# Fitting an antibody to an arginine-bearing helix

How do you hold on to an arginine? Its charged tip invites carboxylates and other hydrogen-bond acceptors, while its hydrocarbon stem and flat faces can lie against nonpolar groups. That is the problem posed by our target, a transposase IS30-like HTH domain-containing protein from Eubacteriales, which displays arginines along a helix.

The target sequence: MIKILYEHRKIIEEMYNSQVPLSRIAARINVARNTLYKELKRGGVTKPSDLYSADLAQENTVIRQIKRCRFHQIKTGLSEHLTMG

The starting binder, an antibody Fv: VH: QVQLVQSGAEVKKPGSSVKVSCKASGYTFTSYDMSWVRQAPGQGLEYLGYIVVLLGQPNYNDKFKGRVTITADKSTSTAYMELSSLRSEDTAVYYCARINTRGGDFSMDVWGQGTMVTVSS VL: DVVMTQSPLSLPVTLGQPASISCRSSQSVEDENGYSYLYWFQQRPGQSPRRLIYKVSNRDSGVPDRFSGSGSGTDFTLKISRVEAEDVGVYYCMQNNLKPYTFGQGTKLEIK

Predicted complex (target, then binder):
Amino acid sequence: MIKILYEHRKIIEEMYNSQVPLSRIAARINVARNTLYKELKRGGVTKPSDLYSADLAQENTVIRQIKRCRFHQIKTGLSEHLTMG
Amino acid sequence: QVQLVQSGAEVKKPGSSVKVSCKASGYTFTSYDMSWVRQAPGQGLEYLGYIVVLLGQPNYNDKFKGRVTITADKSTSTAYMELSSLRSEDTAVYYCARINTRGGDFSMDVWGQGTMVTVSS
Amino acid sequence: DVVMTQSPLSLPVTLGQPASISCRSSQSVEDENGYSYLYWFQQRPGQSPRRLIYKVSNRDSGVPDRFSGSGSGTDFTLKISRVEAEDVGVYYCMQNNLKPYTFGQGTKLEIK
């Protein structure tokens, strides 16, 4: 399963916002259709009229990683609060 | 003006390799993909593969997988196709062709001038 | 692989008369939205191929309006309403909906 990088997000932004069919986008960047649907949500697409934002998707990926890091530290019993910007 | 200029003709022996270059100008190289197509003398067109230039990601026709390598150098706006283990049936004109990524059409909208590769003992 | 079958393979035409080239695919070249990814290329003698028609019926920039494309499903046609001397060459259809992308065997258009 390919990790989606910012370069992939720039491709998705150009193609999706130009109304290119999802099957063509998925084929070009070699990802599963389901992976592309999840990525569109990360980039702010909740309805068909929404535009995808590569920057928003990148930000939401970083925020999710920070939340996982905090959850792991809480689950392991660490008393320290880590703020990851 | 969009232009694809390929390297010159090559004569090769069976079992060797050839690397053909394709220099792009007149457009943003990383905004389009690049494909390679060959044409044996008196024959039709045969697709080899392409590269997503921005990603450096090649995609090959399975017929040539293992013998073809497609690369791109963003700093020189140049794509390359290398074919190894050459045989006489690889004698052909090799074209690079820009893939239009707008509107998801992915067809070859600009073609290079072609590079004749002759494989003979 | 999707096989693209062109007919005729040789097409002699009188100047000023119409020409029609058929392309048939062994499988549908439509996507889930019904759009067909079928293309036409022209190769004049001694030259590189040139795109004429993209996505069935859309003429490329600089292509005369005497060229038109049509079709759906597995059956597609390139028409030239009035053949001119500069139309001599080989015409190829191509599909890029299913990998690997495949070309027809070509139709050689000649003036008789």

All structures and binding effects here are computed estimates, untested by experiment. Residues are numbered sequentially along each chain, not by an antibody scheme.

At the start, target Arg28 forms a salt bridge with heavy-chain Asp33 and lies against heavy-chain Val52, Thr101 and Phe106. Target Arg24 meets the heavy-chain CDR3 loop and light-chain Tyr37 and Asn96. Each variant is built on the current lead and compared with it, and its substitutions carry forward only if it ranks higher.

## Around target Arg24 and Arg28

Do heavy-chain Phe106Trp and light-chain Tyr37Asp make the antibody bind better? No, it is predicted to bind worse. The tryptophan touches target Met15, Arg24 and Arg28, as the phenylalanine does, and the aspartate trades the tyrosine's packing against Arg24 for a salt bridge. However, the backbones of heavy-chain Gly104 and Asp105 lose their hydrogen bonds to that arginine. The new charge pair may not repay the disturbance.

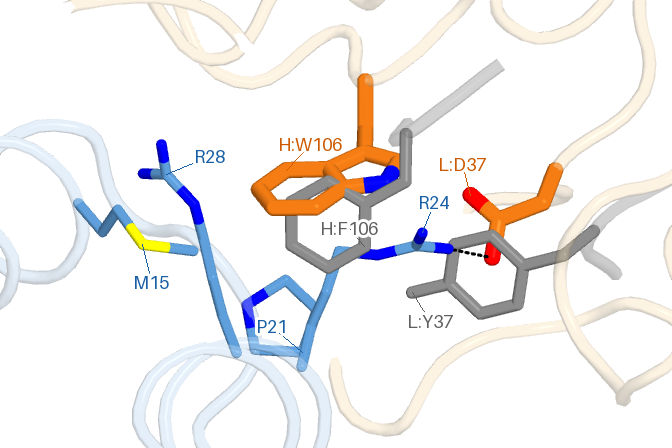
Heavy-chain Phe106Trp and light-chain Tyr37Asp, with old side chains in gray, new ones in orange, and target Met15, Pro21, Arg24 and Arg28 in blue. Here and below, any dashes link polar atoms that lie close in one sampled model; a bond that most other predictions lack is treated as absent in the text.

What would you predict for target engagement with heavy-chain Asp33Pro and Leu54Tyr? Much weaker engagement is expected. Proline cannot reproduce the aspartate's salt bridge to target Arg28, and tyrosine adds bulk where leucine rests against target Glu7 and Ile11. Either could matter, but the variant has no reliably modeled placement to inspect.

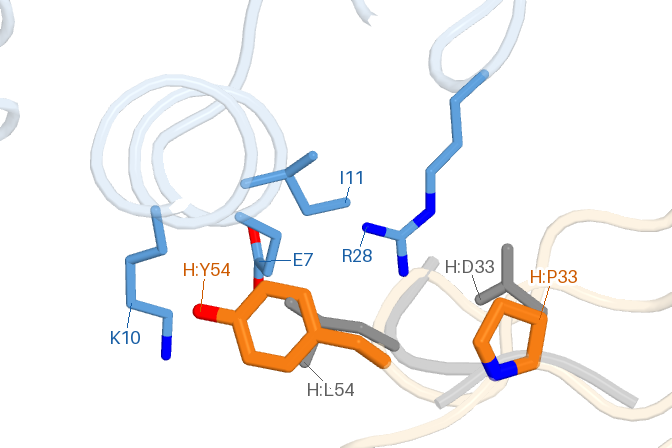
Heavy-chain Asp33Pro and Leu54Tyr, overlaid on the earlier design's pose beside target Glu7, Lys10, Ile11 and Arg28.

Do heavy-chain Thr101Asp and light-chain Asn97Ile reduce predicted affinity? Yes, sharply. In the current lead, the threonine lies against target Arg28 and the asparagine only grazes target Arg24. How the variant docks is uncertain. An aspartate near arginine sounds attractive, but burying a carboxylate at a packing position may be costly, and the isoleucine could also contribute.

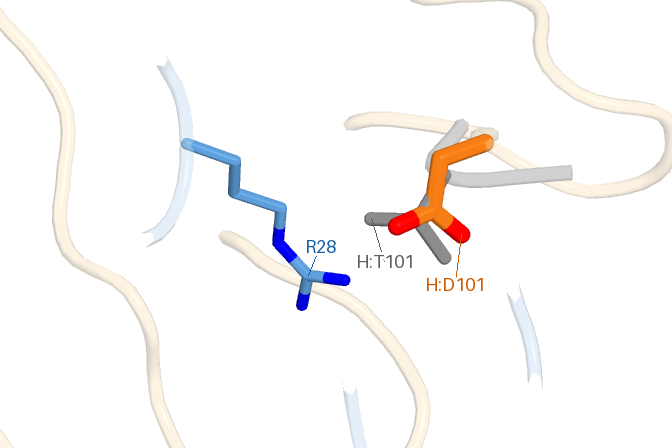
Heavy-chain Thr101Asp, overlaid on the earlier design's pose beside target Arg28.

What is the expected binding outcome of heavy-chain Val53Pro with light-chain Asn96Asp? Probably diminished binding. The aspartate keeps a backbone hydrogen bond to target Arg24 and turns the side-chain bond into a salt bridge. Neither residue at heavy-chain position 53 holds a lasting target contact, yet neighboring Val52 slips off target Arg28, and heavy-chain Asp105 loses its backbone bond to target Arg24. Proline may be reshaping the loop.

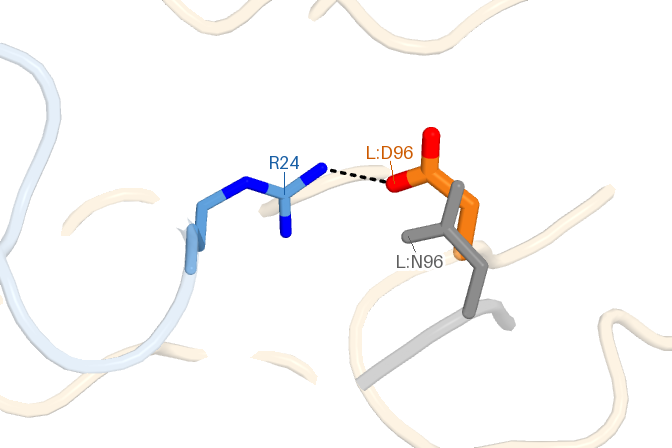
Light-chain Asn96Asp beside target Arg24.

Does light-chain Asn97Gln make the antibody bind better? Yes, predicted binding goes up, and this variant becomes the current lead. Glutamine offers the same amide on a longer arm, apparently enough to turn a glancing contact with target Arg24 into a hydrogen bond. Elsewhere, heavy-chain Gln57 and light-chain Glu32 gain hydrogen bonds to the target backbone at Ile29 and Leu22, respectively, and light-chain Asp31 settles against target Pro21.

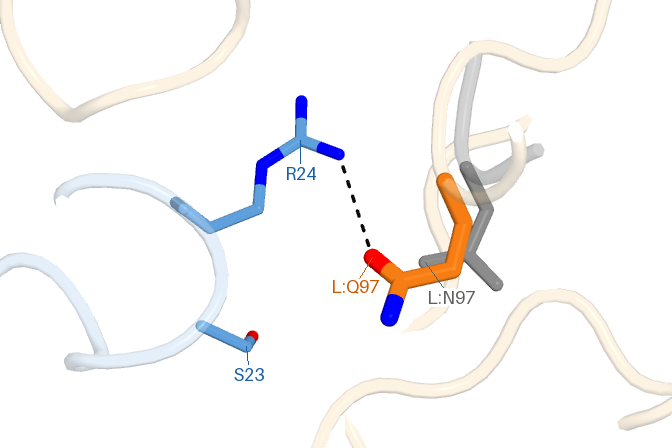
Light-chain Asn97Gln beside target Ser23 and Arg24.

## Heavy-chain CDR2 and the light-chain loops

What happens to target engagement with heavy-chain Leu55Ile and Ile99Thr? It is predicted to strengthen, so both join the current lead. Ile55 keeps the leucine's contacts with target Glu7 and Ile11 but gives up His8 and Ile29. Heavy-chain Gln57 now hydrogen-bonds to target His8, while heavy-chain Tyr50 takes over its bond to the target Arg28 backbone. The different branching may let these neighbors rearrange. Heavy-chain position 99 has no persistent target contact before or after, though an indirect contribution is possible.

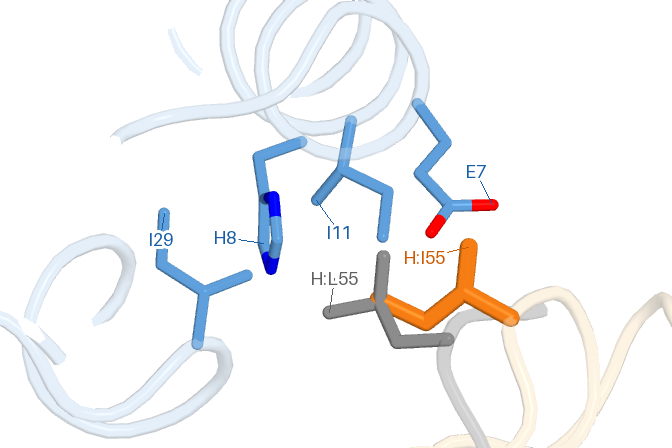
Heavy-chain Leu55Ile beside target Glu7, His8, Ile11 and Ile29.

Does light-chain Gln97Tyr reduce affinity for the target? Yes, the predicted drop is large. Glutamine here hydrogen-bonds to target Ser23 and Arg24, whereas tyrosine merely brushes Arg24. Heavy-chain Tyr50 also loses its bonds to the target backbone, and heavy-chain Gln57 its bond to target His8. A rigid ring seems unable to place a polar group where the flexible amide does.

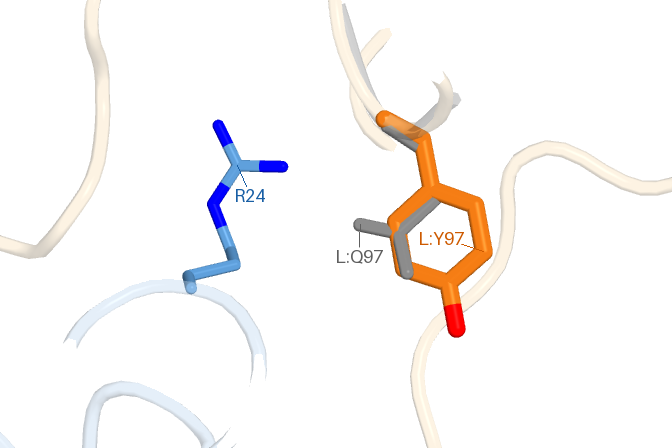
Light-chain Gln97Tyr beside target Arg24, with the old binder overlaid on the new pose.

What binding outcome should we expect from heavy-chain Gln57Val? Diminished binding is the prediction. Glutamine's amide links target His8 and the backbone of target Ile29 through hydrogen bonds. Valine, short and nonpolar, scarcely reaches the histidine, so the missing bonds are the likely cause.

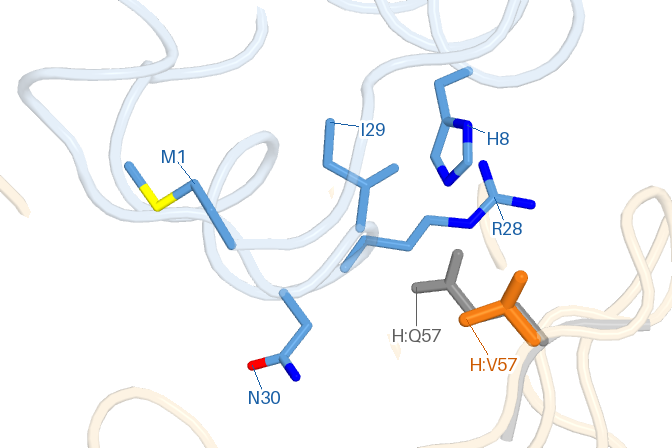
Heavy-chain Gln57Val with target His8, Arg28, Ile29 and Asn30.

Do heavy-chain Asn59Arg and light-chain Asn33Gly improve binding? No, modeled binding is far worse. The arginine exchanges a hydrogen bond to target Asn30 for packing there and a bond to the target Ala27 backbone. The glycine gives up a faint contact with target Pro21. Although heavy-chain Arg102 gains a salt bridge to target Glu14, hydrogen bonds from heavy-chain Tyr50 and Gln57 and light-chain Glu32 are lost. That wider disruption may outweigh the gains.

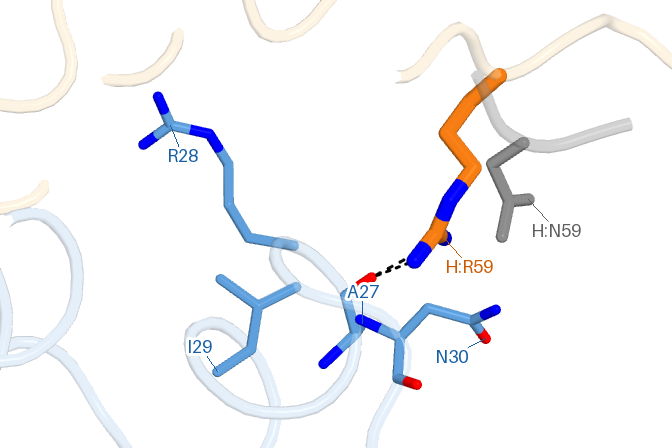
Heavy-chain Asn59Arg beside target Ala27, Arg28, Ile29 and Asn30.

## Heavy-chain CDR3 and the surroundings of the arginines

How should engagement respond to heavy-chain Gly104Tyr with light-chain Asn96Asp? It is predicted to weaken greatly. The aspartate again forms a salt bridge with target Arg24, but the tyrosine loses the glycine's backbone bond to that residue and only skims target Val20 and Pro21. Heavy-chain Asp105 and Phe106 also let go of target Arg24. Perhaps the loop needs glycine's small size or flexibility, although the two substitutions cannot be separated here.

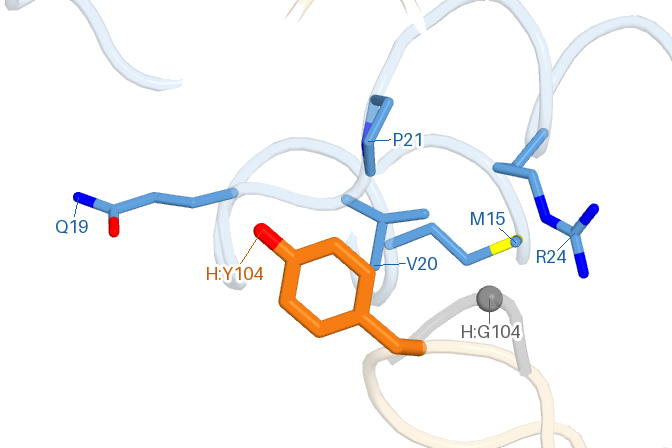
Heavy-chain Gly104Tyr with target Met15, Gln19, Val20, Pro21 and Arg24.

Do heavy-chain Val52Ala and Thr101Ser lower predicted affinity? Yes, by a wide margin. Both original side chains press against target Arg28, and both replacements are smaller. Trimming them plausibly leaves the arginine poorly supported, but the modeled complex is too uncertain to confirm this.

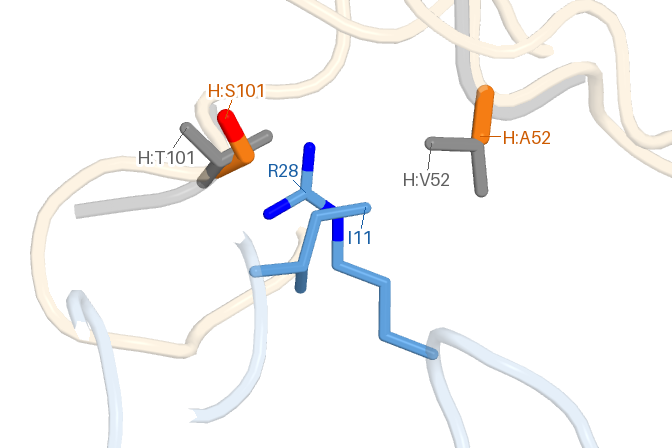
Heavy-chain Val52Ala and Thr101Ser, overlaid on the earlier design's pose beside target Ile11 and Arg28.

What is the expected outcome of heavy-chain Thr101Val with Phe106Leu? Probably improved binding, and both enter the current lead. Valine has threonine's shape, with a methyl in place of the hydroxyl, and still rests against target Arg28. Leucine also keeps that contact while giving up the phenylalanine's contacts with target Met15 and Arg24. Aliphatic surroundings may suit Arg28, but the contacts alone do not explain the gain or say which substitution earns it.

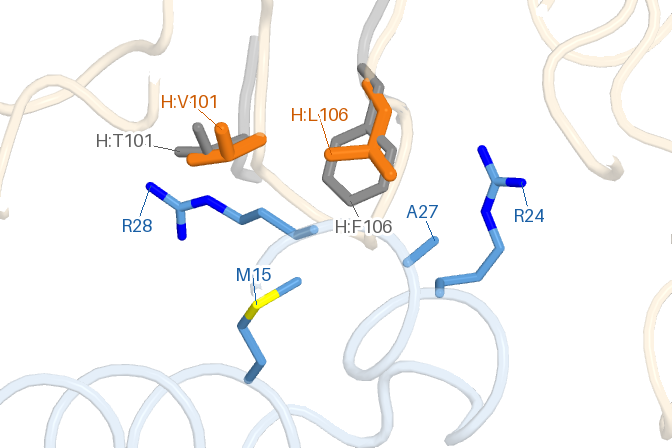
Heavy-chain Thr101Val and Phe106Leu with target Met15, Arg24, Ala27 and Arg28.

Does heavy-chain Asp33Gln make the antibody bind better? No, it is predicted to bind far worse. The salt bridge to target Arg28 disappears, and the antibody docks differently, with the glutamine touching target Gln19 and hydrogen-bonding to its backbone. This suggests that the short, charged aspartate helps anchor the whole arrangement.

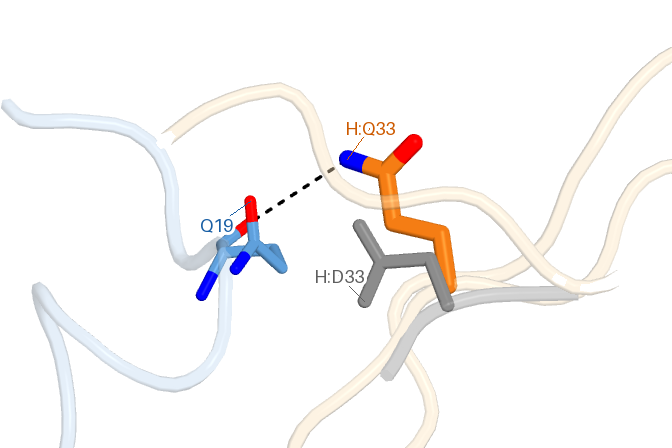
Heavy-chain Asp33Gln beside target Gln19, with the old binder overlaid on the new pose.

## Along the target from Pro21 to Asn30

What consequence would you predict for light-chain Lys99Thr? Weaker engagement is expected. Lysine lies against target Ala27 and hydrogen-bonds to its backbone, while threonine makes no lasting contact. Reach probably matters here, and a positive side chain can apparently be useful even near an arginine-bearing helix.

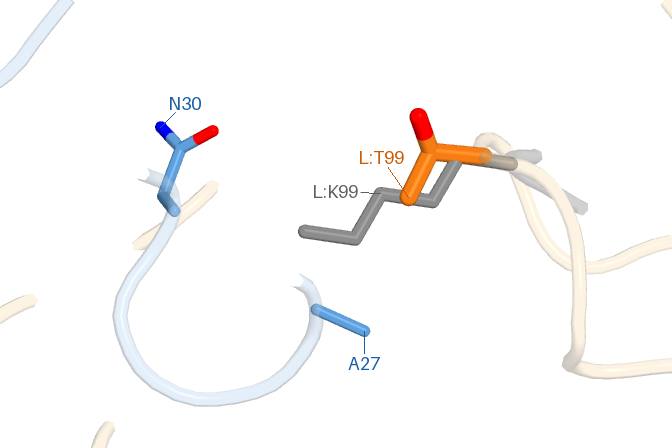
Light-chain Lys99Thr with target Ala27 and Asn30.

Do light-chain Asn33Asp and Asn96Ser reduce affinity? Yes, computed affinity falls steeply. Locally, little changes: position 33 still grazes target Pro21, and serine keeps backbone and side-chain hydrogen bonds to target Arg24. Light-chain Gln97 loses its bond to target Ser23, and heavy-chain Tyr50 its packing against target Arg28. These shifts do not clearly account for so large an effect.

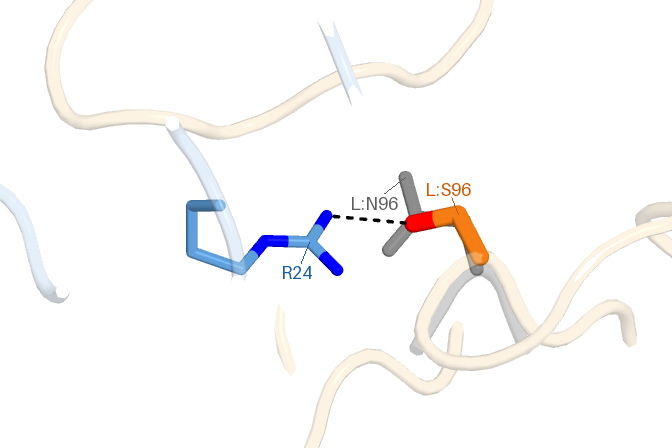
Light-chain Asn96Ser beside target Arg24.

What should we expect from heavy-chain Asn59Ser with light-chain Tyr101Leu? Greatly diminished binding is predicted. The asparagine both hydrogen-bonds to and lies against target Asn30, while the tyrosine just reaches target Ala27. Serine may be too short, or the ring may support nearby loops. Without a dependable model of this complex, both ideas remain conjecture.

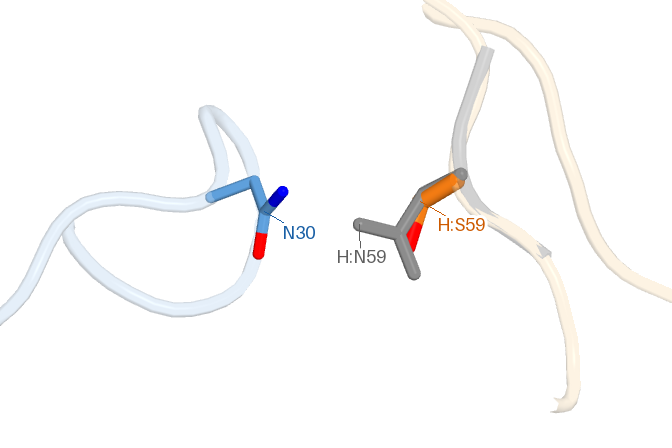
Heavy-chain Asn59Ser, overlaid on the earlier design's pose beside target Asn30.

Do heavy-chain Asp105Glu and light-chain Glu32Ala give better binding? No, predicted binding is much worse. Heavy-chain position 105 keeps its backbone bond to target Arg24. Alanine, however, loses the glutamate's packing against target Pro21 and its hydrogen bonds to Leu22 and Ser23, and heavy-chain Gln57 loses its hydrogen bonds too. The missing light-chain carboxylate is a plausible cause, though it is not tested alone.

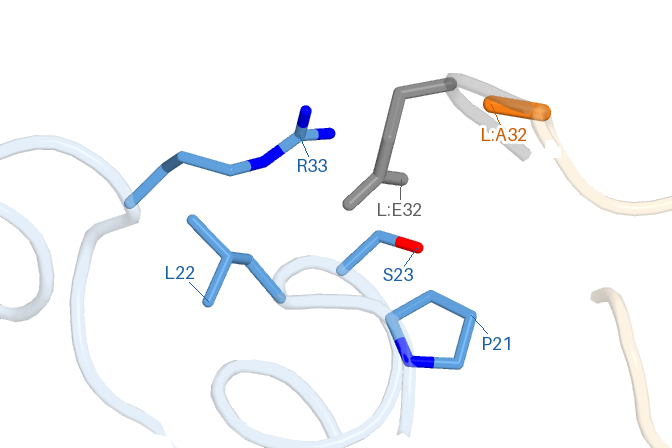
Light-chain Glu32Ala with target Pro21, Leu22, Ser23 and Arg33.

## The interface as a whole

The best design in the series combines heavy-chain Leu55Ile, Ile99Thr, Thr101Val and Phe106Leu with light-chain Asn97Gln. It is predicted to bind far better than the start, with a confidently modeled interface.

Its sequence: VH: QVQLVQSGAEVKKPGSSVKVSCKASGYTFTSYDMSWVRQAPGQGLEYLGYIVVLIGQPNYNDKFKGRVTITADKSTSTAYMELSSLRSEDTAVYYCARTNVRGGDLSMDVWGQGTMVTVSS VL: DVVMTQSPLSLPVTLGQPASISCRSSQSVEDENGYSYLYWFQQRPGQSPRRLIYKVSNRDSGVPDRFSGSGSGTDFTLKISRVEAEDVGVYYCMQNQLKPYTFGQGTKLEIK

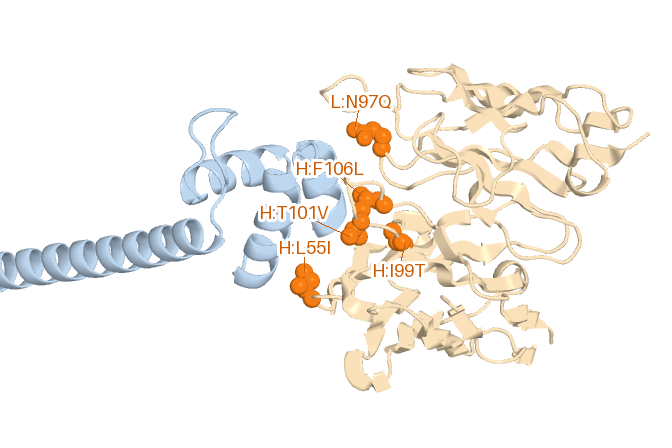
The whole final complex, with the target in pale blue, the binder in pale orange, and side chains that differ from the start as orange spheres.

So what does this target want? At target Arg28, the predictions favor a carboxylate from heavy-chain Asp33, with packing from heavy-chain Tyr50, Val52, Val101 and Leu106. At target Arg24, they favor neutral hydrogen-bond partners: light-chain Asn96 and Gln97 and the backbone of heavy-chain Gly104 and Asp105, with the ring of light-chain Tyr37 alongside.

Around this core, they favor heavy-chain Ile55 against target Ile11, and polar side chains long enough to reach their partners: heavy-chain Gln57 and Asn59, and light-chain Glu32 and Lys99. The evidence is cleanest for heavy-chain Asp33 and Gln57 and light-chain Gln97 and Lys99, each varied alone.

With the caution that paired substitutions require, the predictions argue against adding aspartates around the arginines, putting bulkier rings in heavy-chain CDR3, introducing prolines beside the site, or shrinking heavy-chain positions 52 and 101 together. Above all, they favor keeping the existing hydrogen-bond network over trading it for another salt bridge.